Side-chain preferences of a nanobody designed against CutA

The surface that the nanobody covered on CutA, a divalent-cation tolerance protein from Pseudomonadota, comprised an exposed helix, the strand residues beside it and a proline-rich tail at the C-terminus. All structures and outcomes reported here were computed with a structural model and, although plausible, were not verified by experiment.

Target sequence: MAVIAVLTNLPDSETAFNLAREVVHLRLAACANVLAPATSFYRWEGREEQATEVPVLIKSTPECYVRLESAIRKLHPYSLPEIIAWPLEGSPAYLRWVEQECQPEGAAVPKP

Starting nanobody: EVQLVESGGGLVQAGGSLRLSCVASGIDFDTAALAWYRQPPGNERDWVATISRFGPHYADSVKGRFTVSRDNAKNTLYLQMNSLEPEDTATYYCWDYFSEIWGQGTLVTVSS

This is the structural model for those sequences.
Amino acid sequence: MAVIAVLTNLPDSETAFNLAREVVHLRLAACANVLAPATSFYRWEGREEQATEVPVLIKSTPECYVRLESAIRKLHPYSLPEIIAWPLEGSPAYLRWVEQECQPEGAAVPKP
Amino acid sequence: EVQLVESGGGLVQAGGSLRLSCVASGIDFDTAALAWYRQPPGNERDWVATISRFGPHYADSVKGRFTVSRDNAKNTLYLQMNSLEPEDTATYYCWDYFSEIWGQGTLVTVSS
Repeated sequence: MAVIAVLTNLPDSETAFNLAREVVHLRLAACANVLAPATSFYRWEGREEQATEVPVLIKSTPECYVRLESAIRKLHPYSLPEIIAWPLEGSPAYLRWVEQECQPEGAAVPKP
Repeated sequence: EVQLVESGGGLVQAGGSLRLSCVASGIDFDTAALAWYRQPPGNERDWVATISRFGPHYADSVKGRFTVSRDNAKNTLYLQMNSLEPEDTATYYCWDYFSEIWGQGTLVTVSS
């Protein structure tokens, strides 16, 4: 399993664009698609709620996942952000490109 | 307060084995994202291994020789190092991606 998709929903386009740009810049993802707004229905603190959100679909690797999740948590305005992931299959050339663009090893080694 | 404490380092002959431990406190260990890094003398810190929900991941230089694992009951991350080589000489650090805390490190010296 060499490629994963990661989905997160942001409250607005500006936040979604910033997140998408940053995860690609850091080489934690090969691609991040900012999708059309969605209507989310959910329960929160005992209430049924509805919100407009902007989905961001991220193509990355299992090796980058932990650093990717960390970056999303820092950039996401919610206290409990949606961050879900699943394995992808697809054309070999595309999957190889995703693997080549992602840097799991120390692209931004944390300094002491 | 988050603390990571490494132990198990020491002097070992080439071809030998060591097991390092990193005991974590102040974090939810079951959901933590933890990694091993190492800093050879006079060099920068390099990634060694990470364990996540997608499994263990290793730097190319240690694949097949090192195994990362964890014991959630003891809040402990392990690094089993086999077939040690002089180039494995380094201070080994535990890192938590989410809290961004380093341990103080444990020195491994591999003599020829």

The binder's CDR loops lay mainly along the target helix, from Pro62 to Lys74, while its framework met the tail, from Glu105 to Pro112. Each variant was made from, and compared with, the best design so far, termed the parent.

The first variant carried H57N, at a CDR2 histidine that rested against target Pro62 and Glu63. Predicted affinity decreased. The model could not place this binder reliably, which left the cause uncertain.

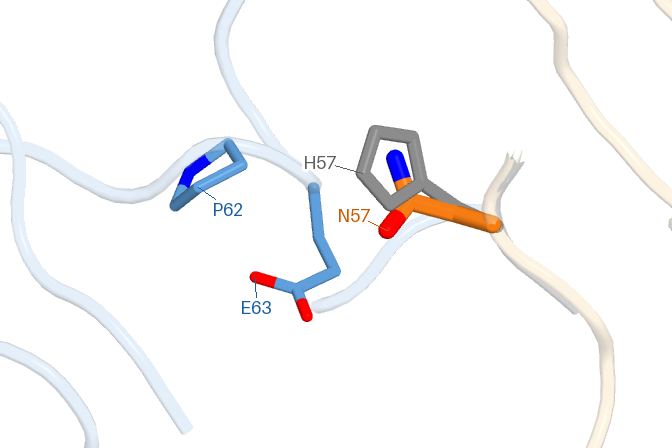
H57N beside target Pro62 and Glu63, with the old side chain in gray, the new one in orange and target residues in blue. Only one of the repeated predictions is pictured each time, with dashes for its possible hydrogen bonds; the discussion ignores those that don't recur across predictions.

F54I replaced a CDR2 ring lodged among target Ile4, Pro62, Tyr65 and Ala85, where helix and strands meet. The variant ranked worse. Its binding arrangement was unresolved, but branched isoleucine may have fitted this largely hydrophobic patch less well than a flat ring.

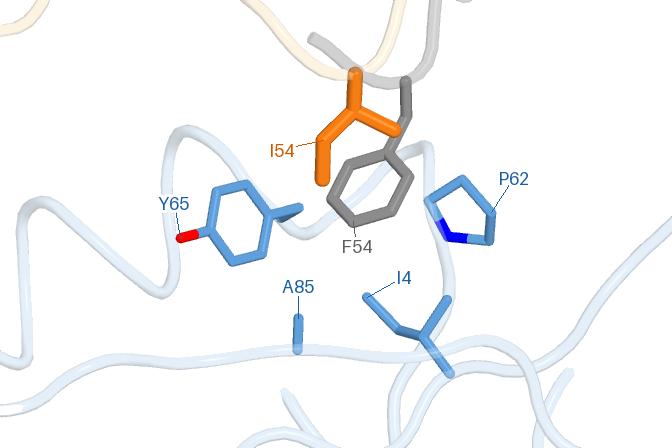
F54I among target Ile4, Pro62, Tyr65 and Ala85.

H57N was then combined with F98Y, altering both the histidine on target Pro62 and Glu63 and a CDR3 phenylalanine lying across target Glu69, Ser70 and Arg73. Predicted affinity was essentially unchanged, and the parent was retained. Binder Asn57 still touched Glu63, Tyr98 lay against Glu69 and hydrogen-bonded to it, and binder Ala59 reached target Glu105. Since H57N alone had ranked lower, the tyrosine possibly offset its cost.

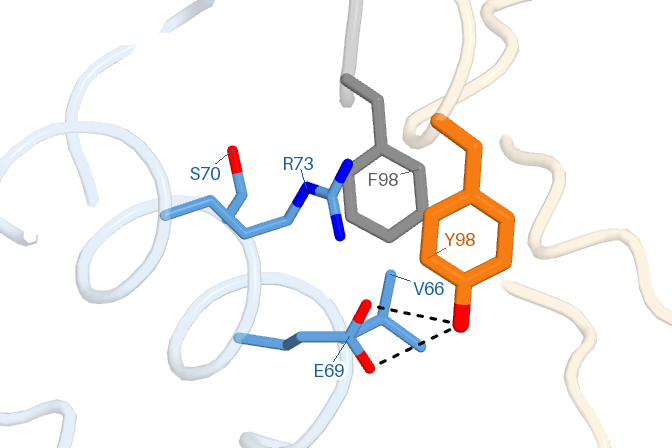
F98Y with target Val66, Glu69, Ser70 and Arg73.

A33S and H57S introduced serines at the CDR1 alanine touching target Val66 and at the histidine next to target Pro62 and Glu63. The pair came out behind in the prediction. No dependable complex emerged, and the effects of the two edits could not be separated.

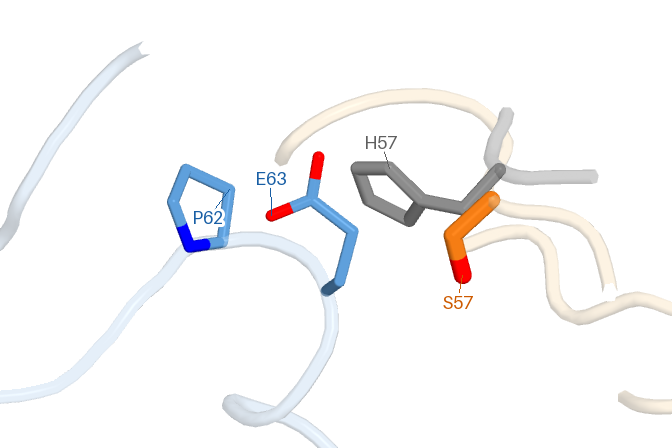
H57S next to target Pro62 and Glu63.

F98L exchanged the ring over target Glu69, Ser70 and Arg73 for an aliphatic side chain. Predicted affinity was lower. Although the new contacts were uncertain, the result suggested that hydrophobicity alone could not substitute for a broad aromatic face against the helix.

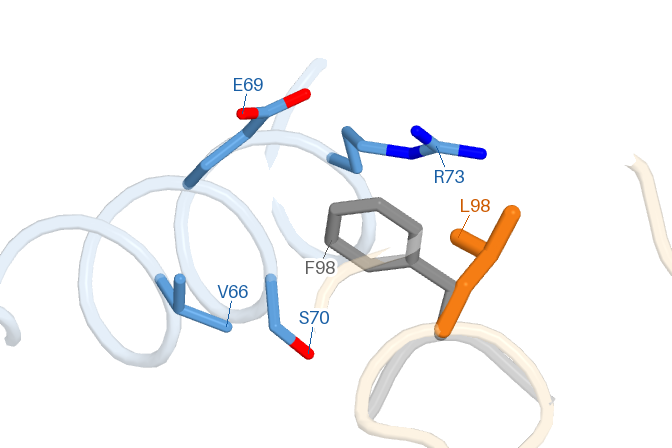
F98L, laid onto the parent's pose, with target Val66, Glu69, Ser70 and Arg73.

F54Y added a hydroxyl to the ring that contacted target Ile4, Pro62, Tyr65 and Ala85. This variant ranked about level with the parent and was not adopted. Tyrosine kept Pro62 and Tyr65 but lost Ile4 and Ala85, so an aromatic ring against the helix may have mattered more than the strand contacts.

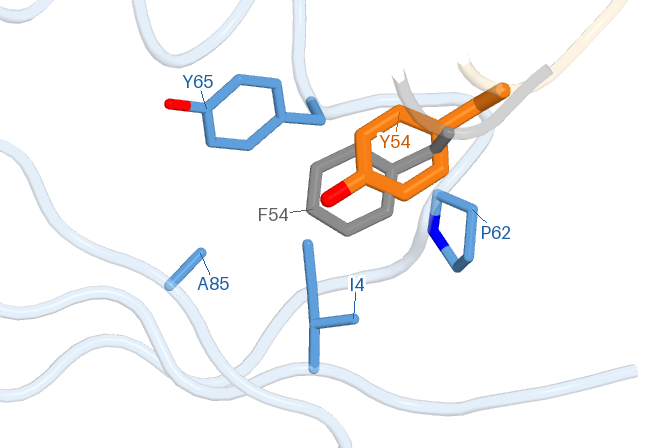
F54Y with target Ile4, Pro62, Tyr65 and Ala85.

H57D and F98N together replaced the histidine on target Pro62 and Glu63 and the phenylalanine on target Glu69, Ser70 and Arg73. Predicted affinity decreased sharply, and the binder could not be positioned with confidence. Repulsion between aspartate and Glu63 and the loss of the CDR3 ring were both plausible causes.

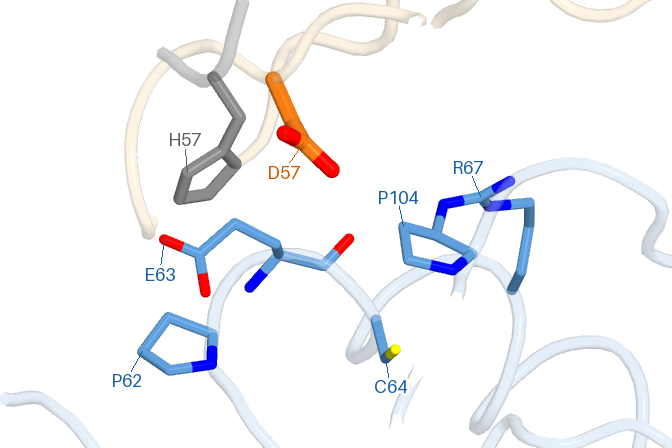
H57D near target Pro62, Glu63 and Arg67.

Y97W enlarged a CDR3 residue that lay against target Val66 and Arg67 and made a backbone hydrogen bond to target Ser70. The variant ranked far better and became the parent. Tryptophan preserved these interactions and also reached target Pro110, so its larger ring system probably helped by bridging helix and tail. Elsewhere, binder Trp47 met target Gly106, and binder Thr50 hydrogen-bonded to target Glu105, which no longer lay close to the like charge of binder Asp60.

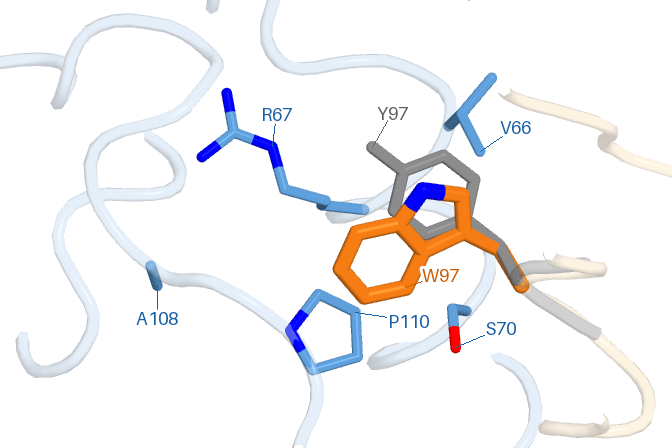
Y97W with target Val66, Arg67, Ser70, Ala108 and Pro110.

On this new parent, F98N put a small amide in place of the ring covering target Glu69, Ser70 and Arg73. Predicted affinity was much lower. The model settled on no reliable arrangement, but asparagine presumably offered too little surface to cover this part of the helix.

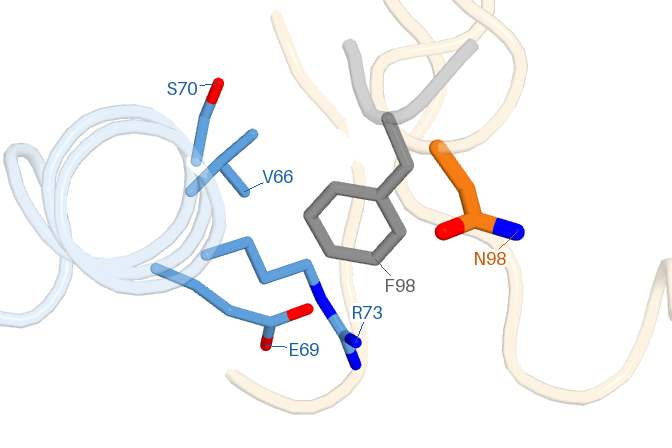
F98N beside target Val66, Glu69, Ser70 and Arg73.

E100Q neutralized the CDR3 glutamate that formed a salt bridge with target Lys74. It came out far behind in the prediction, without a trustworthy structure. Because glutamine is nearly the same size as glutamate, the missing charge was the likeliest explanation.

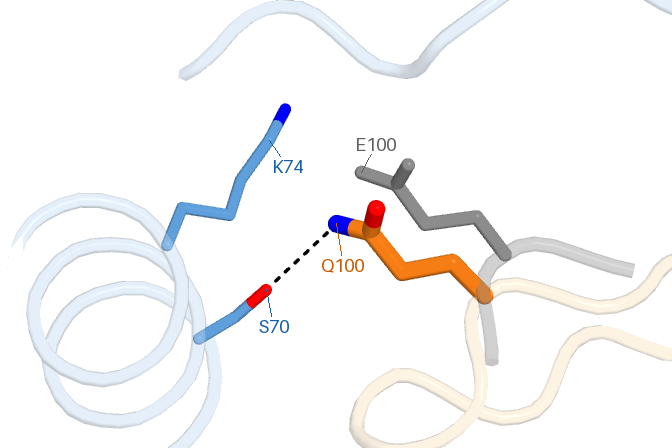
E100Q with target Ser70 and Lys74.

With F98V, a short, branched side chain replaced the phenylalanine against target Glu69, Ser70 and Arg73. The variant ranked far lower. Its contacts could not be assigned, but the result agreed with those for leucine and asparagine in pointing to a preference for an aromatic ring.

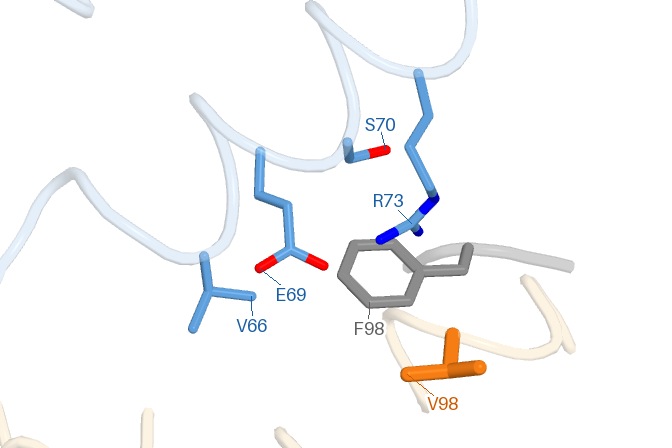
F98V near target Val66, Glu69, Ser70 and Arg73.

R53I changed a CDR2 arginine that had no persistent contact with the target. Predicted affinity increased, and the edit was carried forward alongside Y97W. Isoleucine settled against target Tyr65, probably extending the hydrophobic contact made by the neighboring binder Phe54.

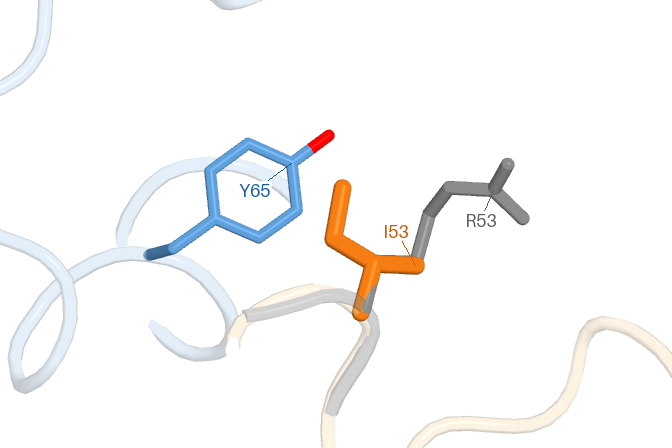
R53I beside target Tyr65.

A33G and H57N trimmed the alanine on target Val66 and replaced the histidine on target Pro62 and Glu63. The combination ranked higher, and both edits entered the parent. Binder Gly33 only grazed Val66, which binder Phe98 now contacted, while Asn57 hydrogen-bonded to target Glu105 in the tail. H57N alone had ranked worse in the starting design, so any benefit from it appeared to depend on the glycine or the earlier edits. Neither edit could be credited individually.

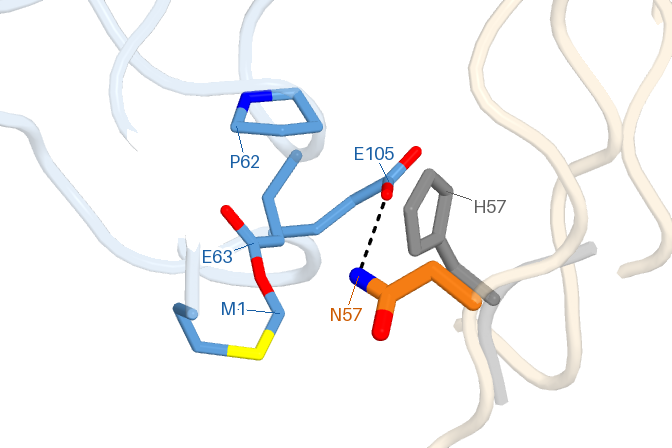
H57N with target Pro62, Glu63 and Glu105.

F54L and W97L substituted leucine for two aromatic residues, one among target Ile4, Pro62, Tyr65 and Ala85, the other spanning target Val66, Arg67 and Pro110 with a backbone bond to Ser70. A large decrease in predicted affinity followed. The complex was poorly defined, and the loss of either aromatic side chain, or both, could have been responsible.

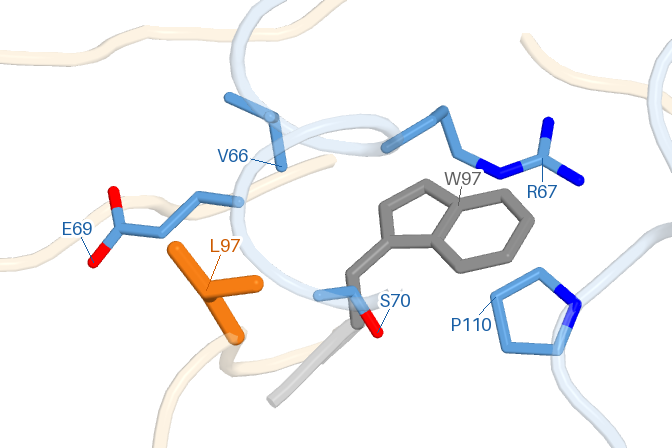
W97L with target Val66, Arg67, Ser70 and Pro110.

F54V shortened the side chain that reached target Ile4, Pro62, Tyr65 and Ala85. This variant ranked far worse. Valine retained only Pro62 and Tyr65. Tyrosine had kept those same partners without penalty in the starting design, so the difference probably lay in how much of their surface a ring could cover.

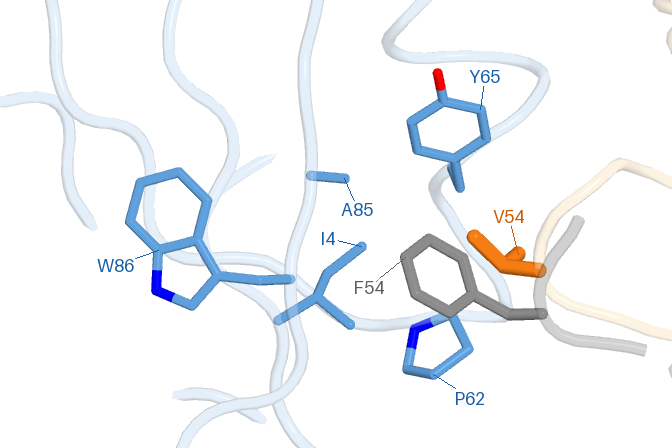
F54V among target Ile4, Pro62, Tyr65, Ala85 and Trp86.

T31R placed a long, positively charged side chain at a CDR1 threonine that just brushed target Arg73. Predicted affinity was lower, and the parent was kept. The arginine found no lasting partner on the target, and the contacts did not explain the decrease.

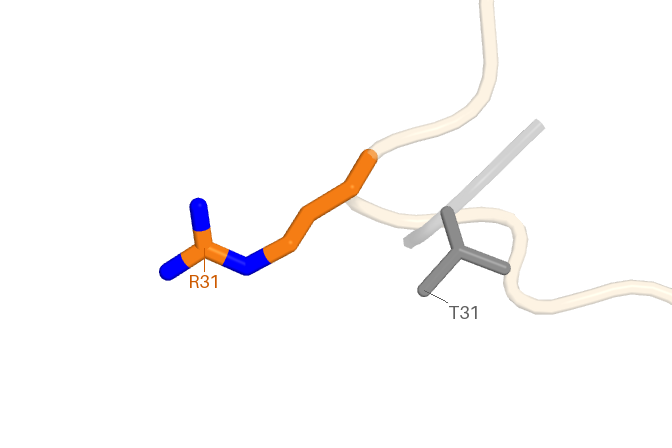
T31R, with the parent laid onto the variant's pose and no target residue close enough to be drawn.

The best design overall carried A33G, R53I, H57N and Y97W. It ranked far better than the starting nanobody, and its interface was predicted with confidence.

Final sequence: EVQLVESGGGLVQAGGSLRLSCVASGIDFDTAGLAWYRQPPGNERDWVATISIFGPNYADSVKGRFTVSRDNAKNTLYLQMNSLEPEDTATYYCWDWFSEIWGQGTLVTVSS

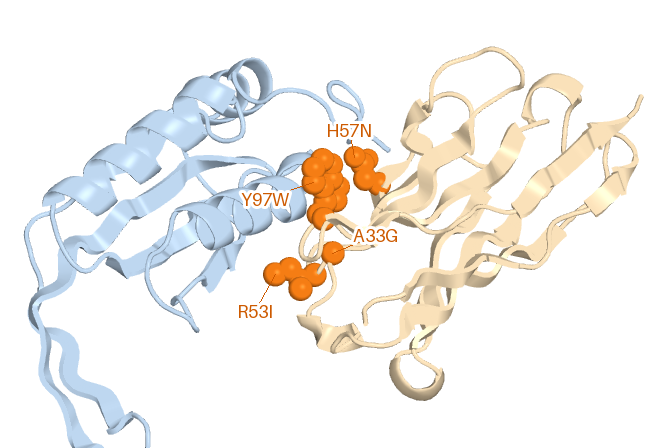
The whole final complex, with the target in pale blue, the binder in pale orange and the side chains that differ from the start as orange spheres.

Taken together, the predictions favored a binder that held the helix and the tail of CutA at once. On the helix, they favored aromatic rings at binder position 54, against target Pro62 and Tyr65, and at position 98, across target Val66 to Arg73. Phenylalanine suited both, and tyrosine appeared tolerable, although at 98 it was tested only with a second edit. They also favored hydrophobic isoleucine at 53 against target Tyr65, a negative charge at 100 opposite target Lys74, and tryptophan at 97 to reach from the helix to target Pro110.

Along the tail, binder Thr50 and Asn57 hydrogen-bonded to target Glu105, though the asparagine came out ahead only together with Gly33. Binder Tyr37, Arg45, Trp47, Trp95 and Trp102 also lined the tail but were never varied. The changes that the predictions disfavored were aliphatic side chains at binder position 54, aliphatic or small polar ones at 98, loss of the charge at 100 and arginine at 31.